Scientist: The target is a PucR C-terminal helix-turn-helix domain-containing protein from Eubacteriales, possibly just one domain of it: MDKNLLHTGISFIENDLNISKTSSYLFLHRNTLIYRLEKIKEILGLDIKTFKDAFIFYISIKSYFISKP

The starting nanobody, numbered sequentially rather than by an antibody scheme, is: QVQLQESGGGSVQAGGSLKLSCAASGRNIIVKAIGWFRQAPGQDREFVATIYWDGFTEYADSVKGRFTISRDNAKNTGYLQMNSLKPEDTAVYYCAANVRYLDGGSDLERYWGQGTQVTVSS

Backbone model:
Amino acid sequence: MDKNLLHTGISFIENDLNISKTSSYLFLHRNTLIYRLEKIKEILGLDIKTFKDAFIFYISIKSYFISKP
Amino acid sequence: QVQLQESGGGSVQAGGSLKLSCAASGRNIIVKAIGWFRQAPGQDREFVATIYWDGFTEYADSVKGRFTISRDNAKNTGYLQMNSLKPEDTAVYYCAANVRYLDGGSDLERYWGQGTQVTVSS
């Protein structure tokens, strides 16, 4: 799975599941972020706009990246 | 108010190297992301690279392997090391920063530098 896609998912969760805040943070257009979130759902079967799936994603993937300050 | 101080631009021959710096100044801030964009005459501004607070980096395909972005969180400063420069890298380079104020909630404010010219001659 693309590292940029995984980082997008982590960033979305760490920005409160907020599309506008996350797209701003990542220097992305809103539609690009939405596309990446749909790709995560296609690949992993997880809709990280929901808390349950975001929690699963976060625990599974967070160890791949260095903890945020 | 946050200000971005850009430096390191200039002229080099093809194959040469330059290192750009972008220092963010301000009280009680966290610089969540620092990015570089570039604009050649008659073209739209183009993404170059971004580094995030967690150290993750992202690059445009046109610069992968030649440019390296880094940051010093203690100095709120980002760096763009540009190696193997080509004439098509000629542009005004702008740094951008997504900043969170410690006393301003979780909202991010985007700031832009004034730009620095990079010229790569054959």

All structures and binding effects here are computed predictions, not experimental measurements.

What does changing the binder's tyrosine 52 to valine and phenylalanine 56 to isoleucine, both in CDR2, do to the strength of the complex?

Colleague: It is predicted to strengthen it. The starting nanobody has no reliable placement on the target, whereas here Val52 rests against target His7, and Ile56 against Lys3 and His7. The substitutions come together, so neither gets the credit alone. This mutant becomes the template, the best design so far, on which further changes are made.

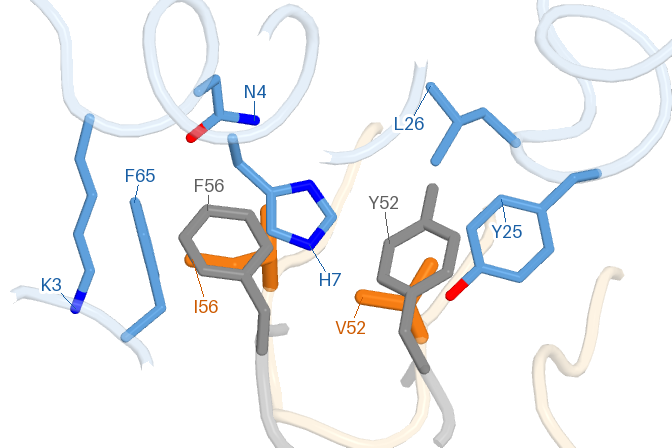
Tyrosine 52 to valine and phenylalanine 56 to isoleucine, old side chains gray and new ones orange, with target residues including Lys3, His7 and Tyr25 in blue. The close-ups each come from a single predicted structure, whose polar contacts are dashed; the text counts only contacts that most of the models share.

Scientist: What consequence does asparagine 98 to leucine, in CDR3, have for binding?

Colleague: Predicted binding becomes much weaker. Asn98 hydrogen-bonds to the target backbone at Ser24 and Tyr25 and lies against Phe27. Leucine's side chain cannot form such bonds, which may be why the mutant finds no convincing position. The template keeps asparagine.

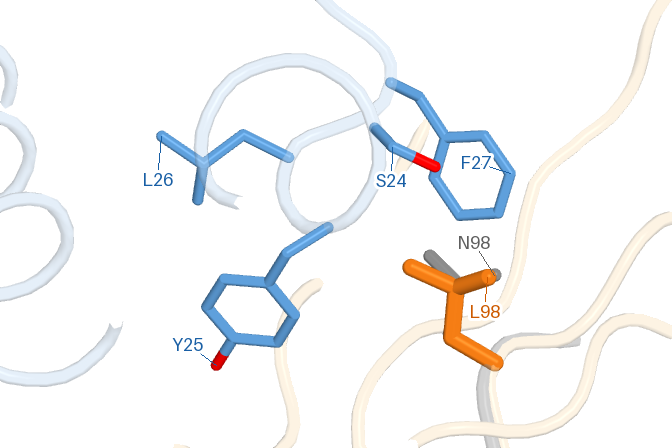
Asparagine 98 to leucine, overlaid on the template's pose, with target Ser24, Tyr25 and Phe27.

Scientist: Characterise the binding outcome of lysine 32 to isoleucine with glycine 35 to glutamate, in CDR1.

Colleague: Severely impaired binding is predicted. In the template, Lys32 leans on target Tyr25 and Gly35 just grazes Phe27; the mutant cannot be placed reliably. Glutamate may bring unwelcome bulk and charge beside Phe27, but either substitution could be responsible. Neither is kept.

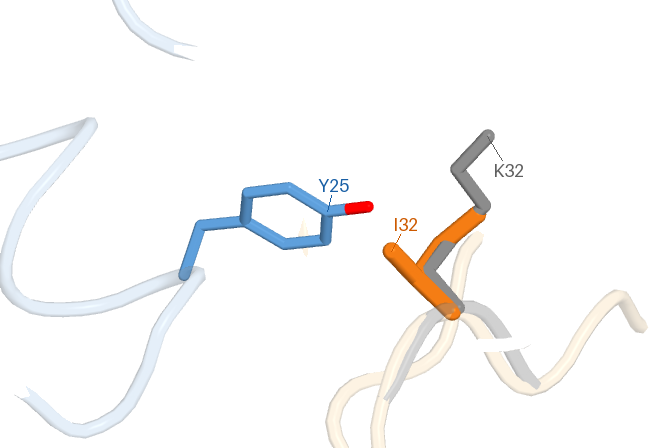
Lysine 32 to isoleucine, overlaid on the template's pose, with target Tyr25.

Scientist: Before I put alanine 96 to tryptophan on the order sheet, does it hurt binding?

Colleague: Yes, modelled binding suffers badly. Ala96, in CDR3, already touches target Phe27 with only a methyl group for a side chain. An indole probably overfills that space, and no dependable complex emerges. Alanine stays.

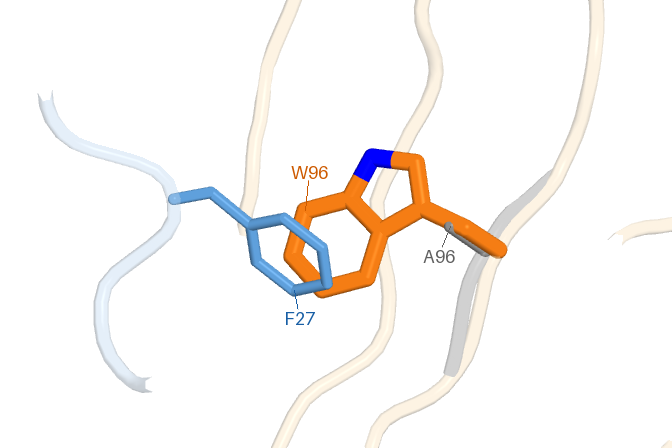
Alanine 96 to tryptophan, overlaid on the template's pose, with target Phe27.

Scientist: What's arginine 110 to leucine, in CDR3, likely to do to binding?

Colleague: Diminish it greatly, by prediction. Arg110 hydrogen-bonds to both the backbone and side chain of target Ser24 and lies along Phe27. Leucine offers nonpolar surface but lacks the reach and the donors, which may explain why the binding mode becomes uncertain. The template is unchanged.

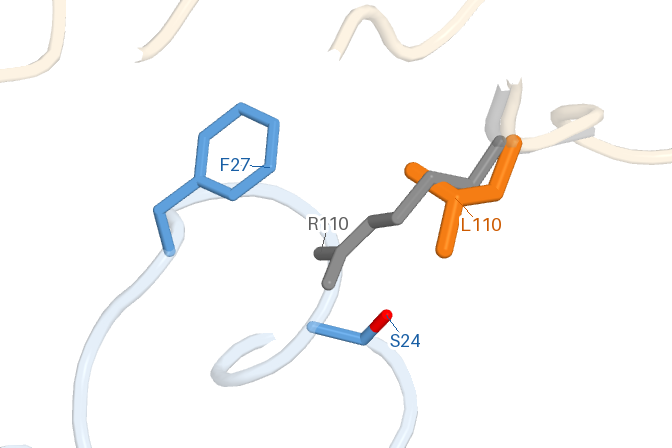
Arginine 110 to leucine, overlaid on the template's pose, with target Ser24 and Phe27.

Scientist: Which direction does binding move with glycine 35 to threonine?

Colleague: Sharply downward in the prediction. Gly35 only brushes target Phe27, yet with threonine the nanobody has no settled placement. Since this substitution comes alone, it suggests that glycine is valuable for the room it leaves. It stays in the template.

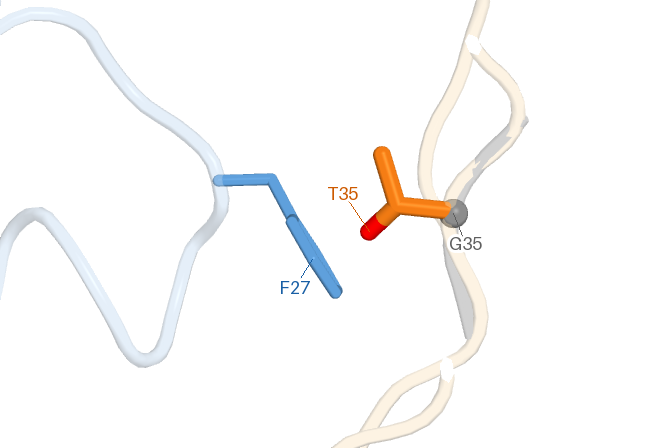
Glycine 35 to threonine, overlaid on the template's pose, with target Phe27.

Scientist: What does alanine 33 to serine, in CDR1, do to the strength of the complex?

Colleague: It strengthens the modelled complex. Ser33 keeps alanine's contacts with target Tyr25 and Phe27 and adds a hydrogen bond to the Tyr25 backbone, plausibly because a hydroxyl needs little extra space.

Other contacts shift too. New hydrogen bonds join the binder's Trp53 backbone to target Tyr25, Asn98 to target Ser24, and the Ser106 backbone to target Lys21. Meanwhile Ile56 leaves target Lys3, the Thr57 backbone loses its bond to target Asn4, and Asn98 releases the Tyr25 backbone. The gain may reflect this whole adjustment. Ser33 joins the template.

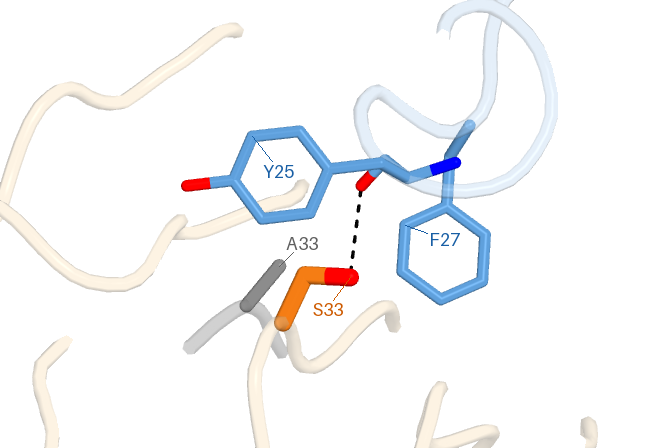
Alanine 33 to serine, with target Tyr25 and Phe27.

Scientist: What consequence does changing isoleucine 56 back to phenylalanine have?

Colleague: Binding is predicted to become stronger. Ile56 now touches only target His7, while Phe56 covers Asn4 as well, so the broader ring seems to suit this helix surface. That hints that Val52 was the useful half of the earlier pair, although the background has since changed. Phe56 is carried forward.

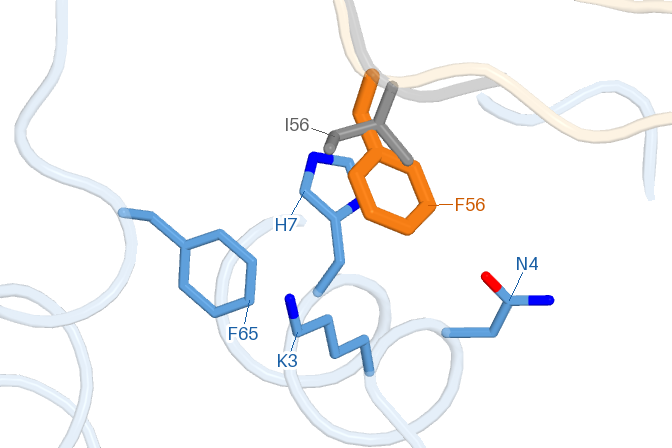
Isoleucine 56 to phenylalanine, with target Lys3, Asn4 and His7.

Scientist: How would you characterise tryptophan 53 to aspartate, in CDR2?

Colleague: Improved binding, as computed. Trp53 hydrogen-bonds to target Tyr25 through its backbone, whereas Asp53 does so with its side chain. A carboxylate is a good acceptor for a tyrosine hydroxyl, which may account for the gain. This is the new template.

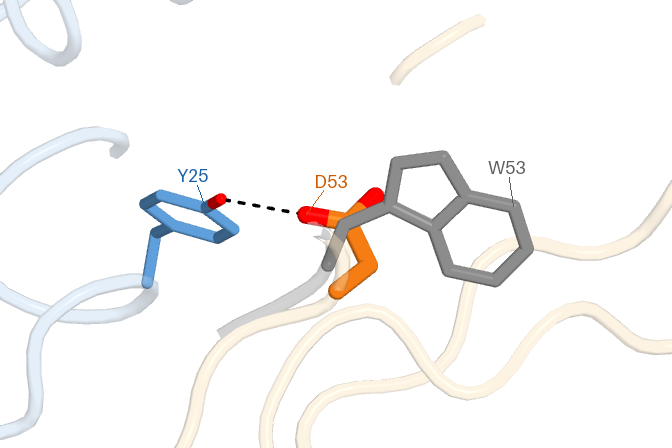
Tryptophan 53 to aspartate, with target Tyr25.

Scientist: Before I order lysine 32 to methionine, does it hurt binding?

Colleague: No, it's predicted to be essentially neutral. Both side chains lie against target Tyr25, suggesting that the contact depends on a long, flexible chain more than on charge. The template retains lysine.

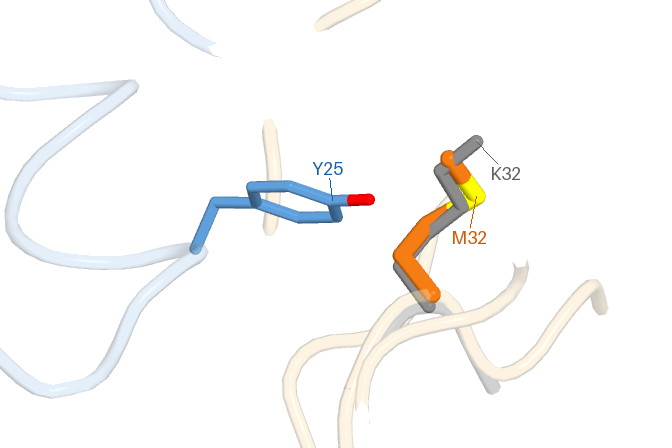
Lysine 32 to methionine, with target Tyr25.

Scientist: What's aspartate 54 to serine, in CDR2, likely to do?

Colleague: Likely nothing, going by the prediction. Asp54 hydrogen-bonds to target His7 and sits against it, while serine hardly reaches it. The contacts don't explain why that loss is tolerated. Asp54 stays.

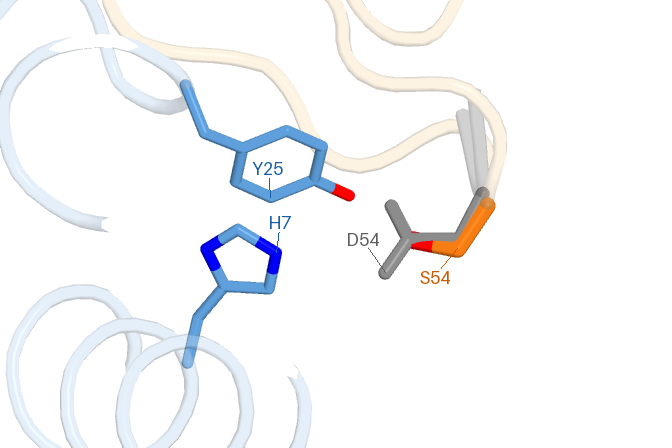
Aspartate 54 to serine, with target His7 and Tyr25.

Scientist: Which way does binding move with serine 33 to glutamine?

Colleague: Steeply downward, as modelled. Ser33 fits against target Tyr25 and Phe27 while bonding to the Tyr25 backbone; glutamine yields no trustworthy arrangement. It can form hydrogen bonds too, but is probably too long for a site that accepts alanine and serine. The template keeps serine.

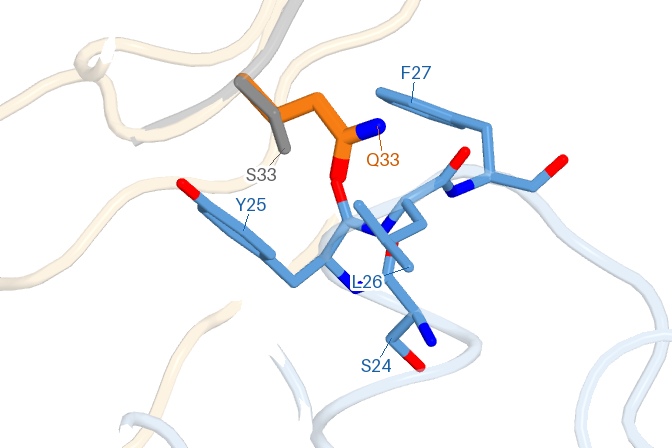
Serine 33 to glutamine, overlaid on the template's pose, with target Ser24 through Phe27.

Scientist: What does phenylalanine 56 to leucine do to the strength of the complex?

Colleague: It is expected to weaken it. In the current template, Phe56 spans target Lys3, Asn4 and His7, but leucine reaches only His7. As with isoleucine, an aliphatic side chain seems to cover this patch less well than the ring. Phenylalanine remains.

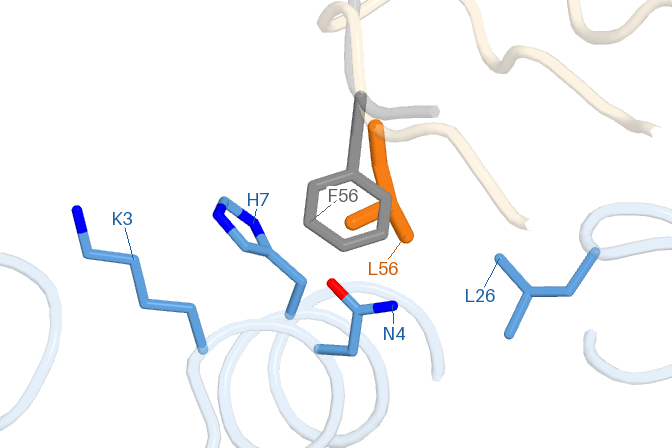
Phenylalanine 56 to leucine, with target Lys3, Asn4 and His7.

Scientist: What follows for binding from glycine 35 to serine together with asparagine 98 to aspartate?

Colleague: Computed binding becomes far weaker. The template's Gly35 skims target Phe27, and its Asn98 touches that ring and bonds to the Ser24 backbone. The mutant has no clear binding mode. Serine may crowd the ring, and aspartate swaps an amide donor for a negative charge, but their effects can't be separated. Both are dropped.

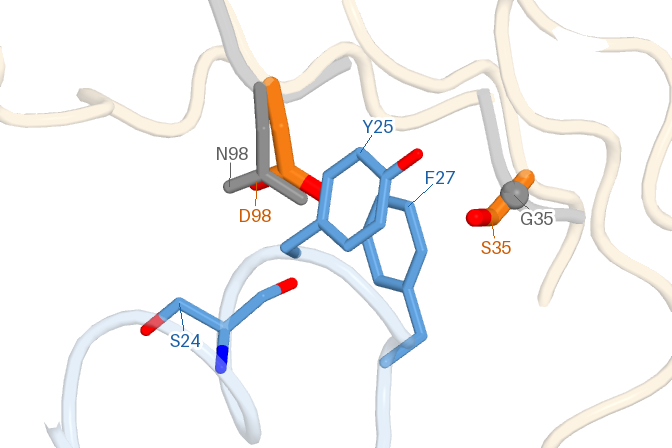
Glycine 35 to serine and asparagine 98 to aspartate, overlaid on the template's pose, with target Ser24, Tyr25 and Phe27.

Scientist: Characterise the outcome of valine 52 to tryptophan with aspartate 53 to glutamate.

Colleague: Greatly impaired binding, in the prediction. Val52 now sits against target Tyr25 and Asp53 hydrogen-bonds to it, whereas the mutant's position is unresolved. Too much bulk at 52 would fit with the starting design, which has tyrosine there, though glutamate's extra length could also matter. The template stands.

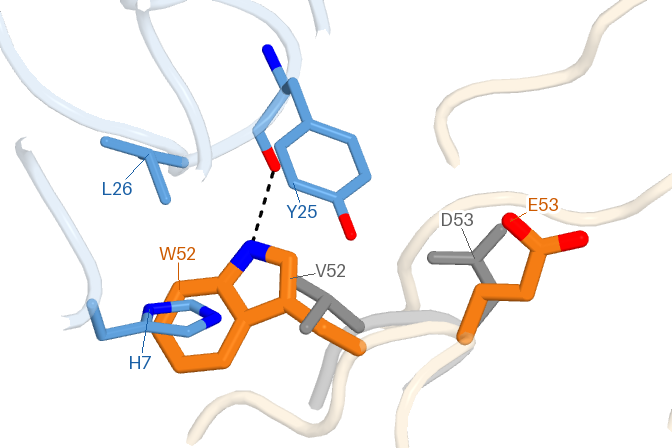
Valine 52 to tryptophan and aspartate 53 to glutamate, with target His7, Tyr25 and Leu26.

Scientist: Before serine 33 to aspartate goes on the order sheet, does it hurt binding?

Colleague: Yes, predicted binding suffers heavily. Serine's contacts with target Tyr25 and Phe27 give way to an uncertain placement. Aspartate would probably bury a charge beside those rings, and it cannot donate a hydrogen bond to the backbone as serine can. Ser33 is retained.

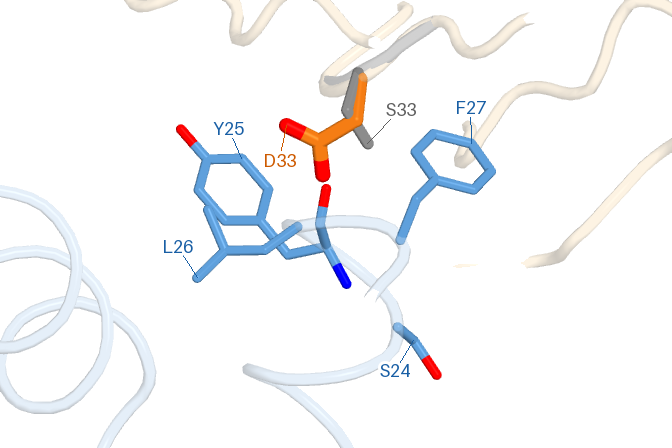
Serine 33 to aspartate, overlaid on the template's pose, with target Ser24 through Phe27.

Scientist: What are threonine 50 to asparagine and aspartate 54 to proline, both in CDR2, likely to do?

Colleague: They are predicted to diminish binding greatly. Asn50 keeps threonine's contact with target Phe27 and adds a hydrogen bond to the Leu26 backbone, but Pro54 gives up target His7 and has no stable partner. Elsewhere, Phe56 gains contact with target Leu26 and the Thr57 backbone bonds to target Asn4, while Ser33 leaves Phe27 and Asp53 loses its bond to Tyr25. Proline may reshape the loop, though neither substitution is tested alone. Neither is adopted.

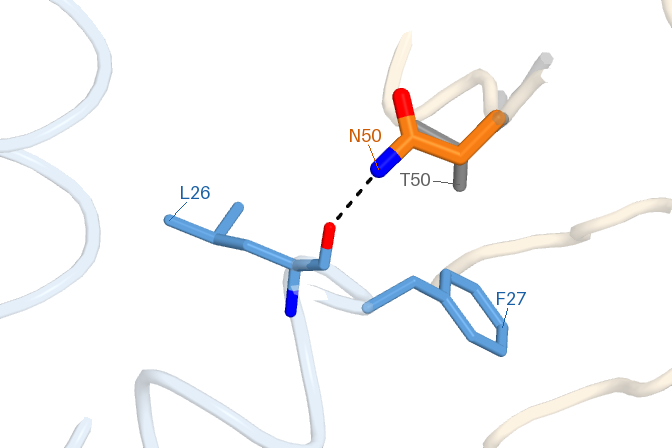
Threonine 50 to asparagine, with target Leu26 and Phe27.

Scientist: Which design is best overall?

Colleague: The template carrying alanine 33 to serine, tyrosine 52 to valine and tryptophan 53 to aspartate, with position 56 back at phenylalanine. It is predicted to bind far better than the start, with moderate confidence in its interface. Its sequence is: QVQLQESGGGSVQAGGSLKLSCAASGRNIIVKSIGWFRQAPGQDREFVATIVDDGFTEYADSVKGRFTISRDNAKNTGYLQMNSLKPEDTAVYYCAANVRYLDGGSDLERYWGQGTQVTVSS

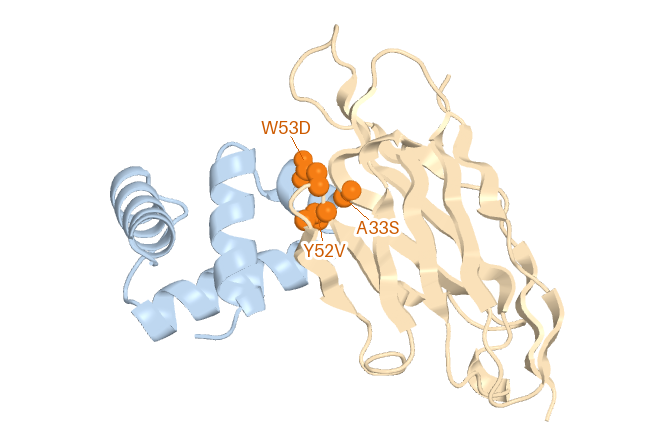
The whole final complex, target pale blue and binder pale orange, with side chains that differ from the start as orange spheres.

Scientist: So what does this target want from a binder?

Colleague: The predictions favor a close fit around the target's Phe27 and Tyr25. Phe27, on a loop, is surrounded by the binder's framework Phe37 and Phe47 along with Ser33, Thr50, Ala96, Asn98 and Arg110. That pocket appears to need glycine at 35 and a small residue at 96, plus hydrogen-bond donors for the neighbouring target backbone: serine at 33, asparagine at 98 and arginine at 110.

Around target Tyr25, they favor a compact valine at 52, aspartate as an acceptor at 53, and a long chain, lysine or methionine, at 32. Phenylalanine at 56 suits the target helix bearing Lys3, Asn4 and His7, while 54 accepts aspartate or serine. The binder's Glu58 also forms a salt bridge with target Arg36, Ser106 bonds to target Lys21, and Leu108 touches Lys21 and Tyr25, though no mutant tests those positions.

The predictions argue against adding bulk or charge around Phe27, replacing the donors at 98 or 110 with leucine, trading the ring at 56 for an aliphatic chain and, less certainly, putting a large aromatic residue at 52.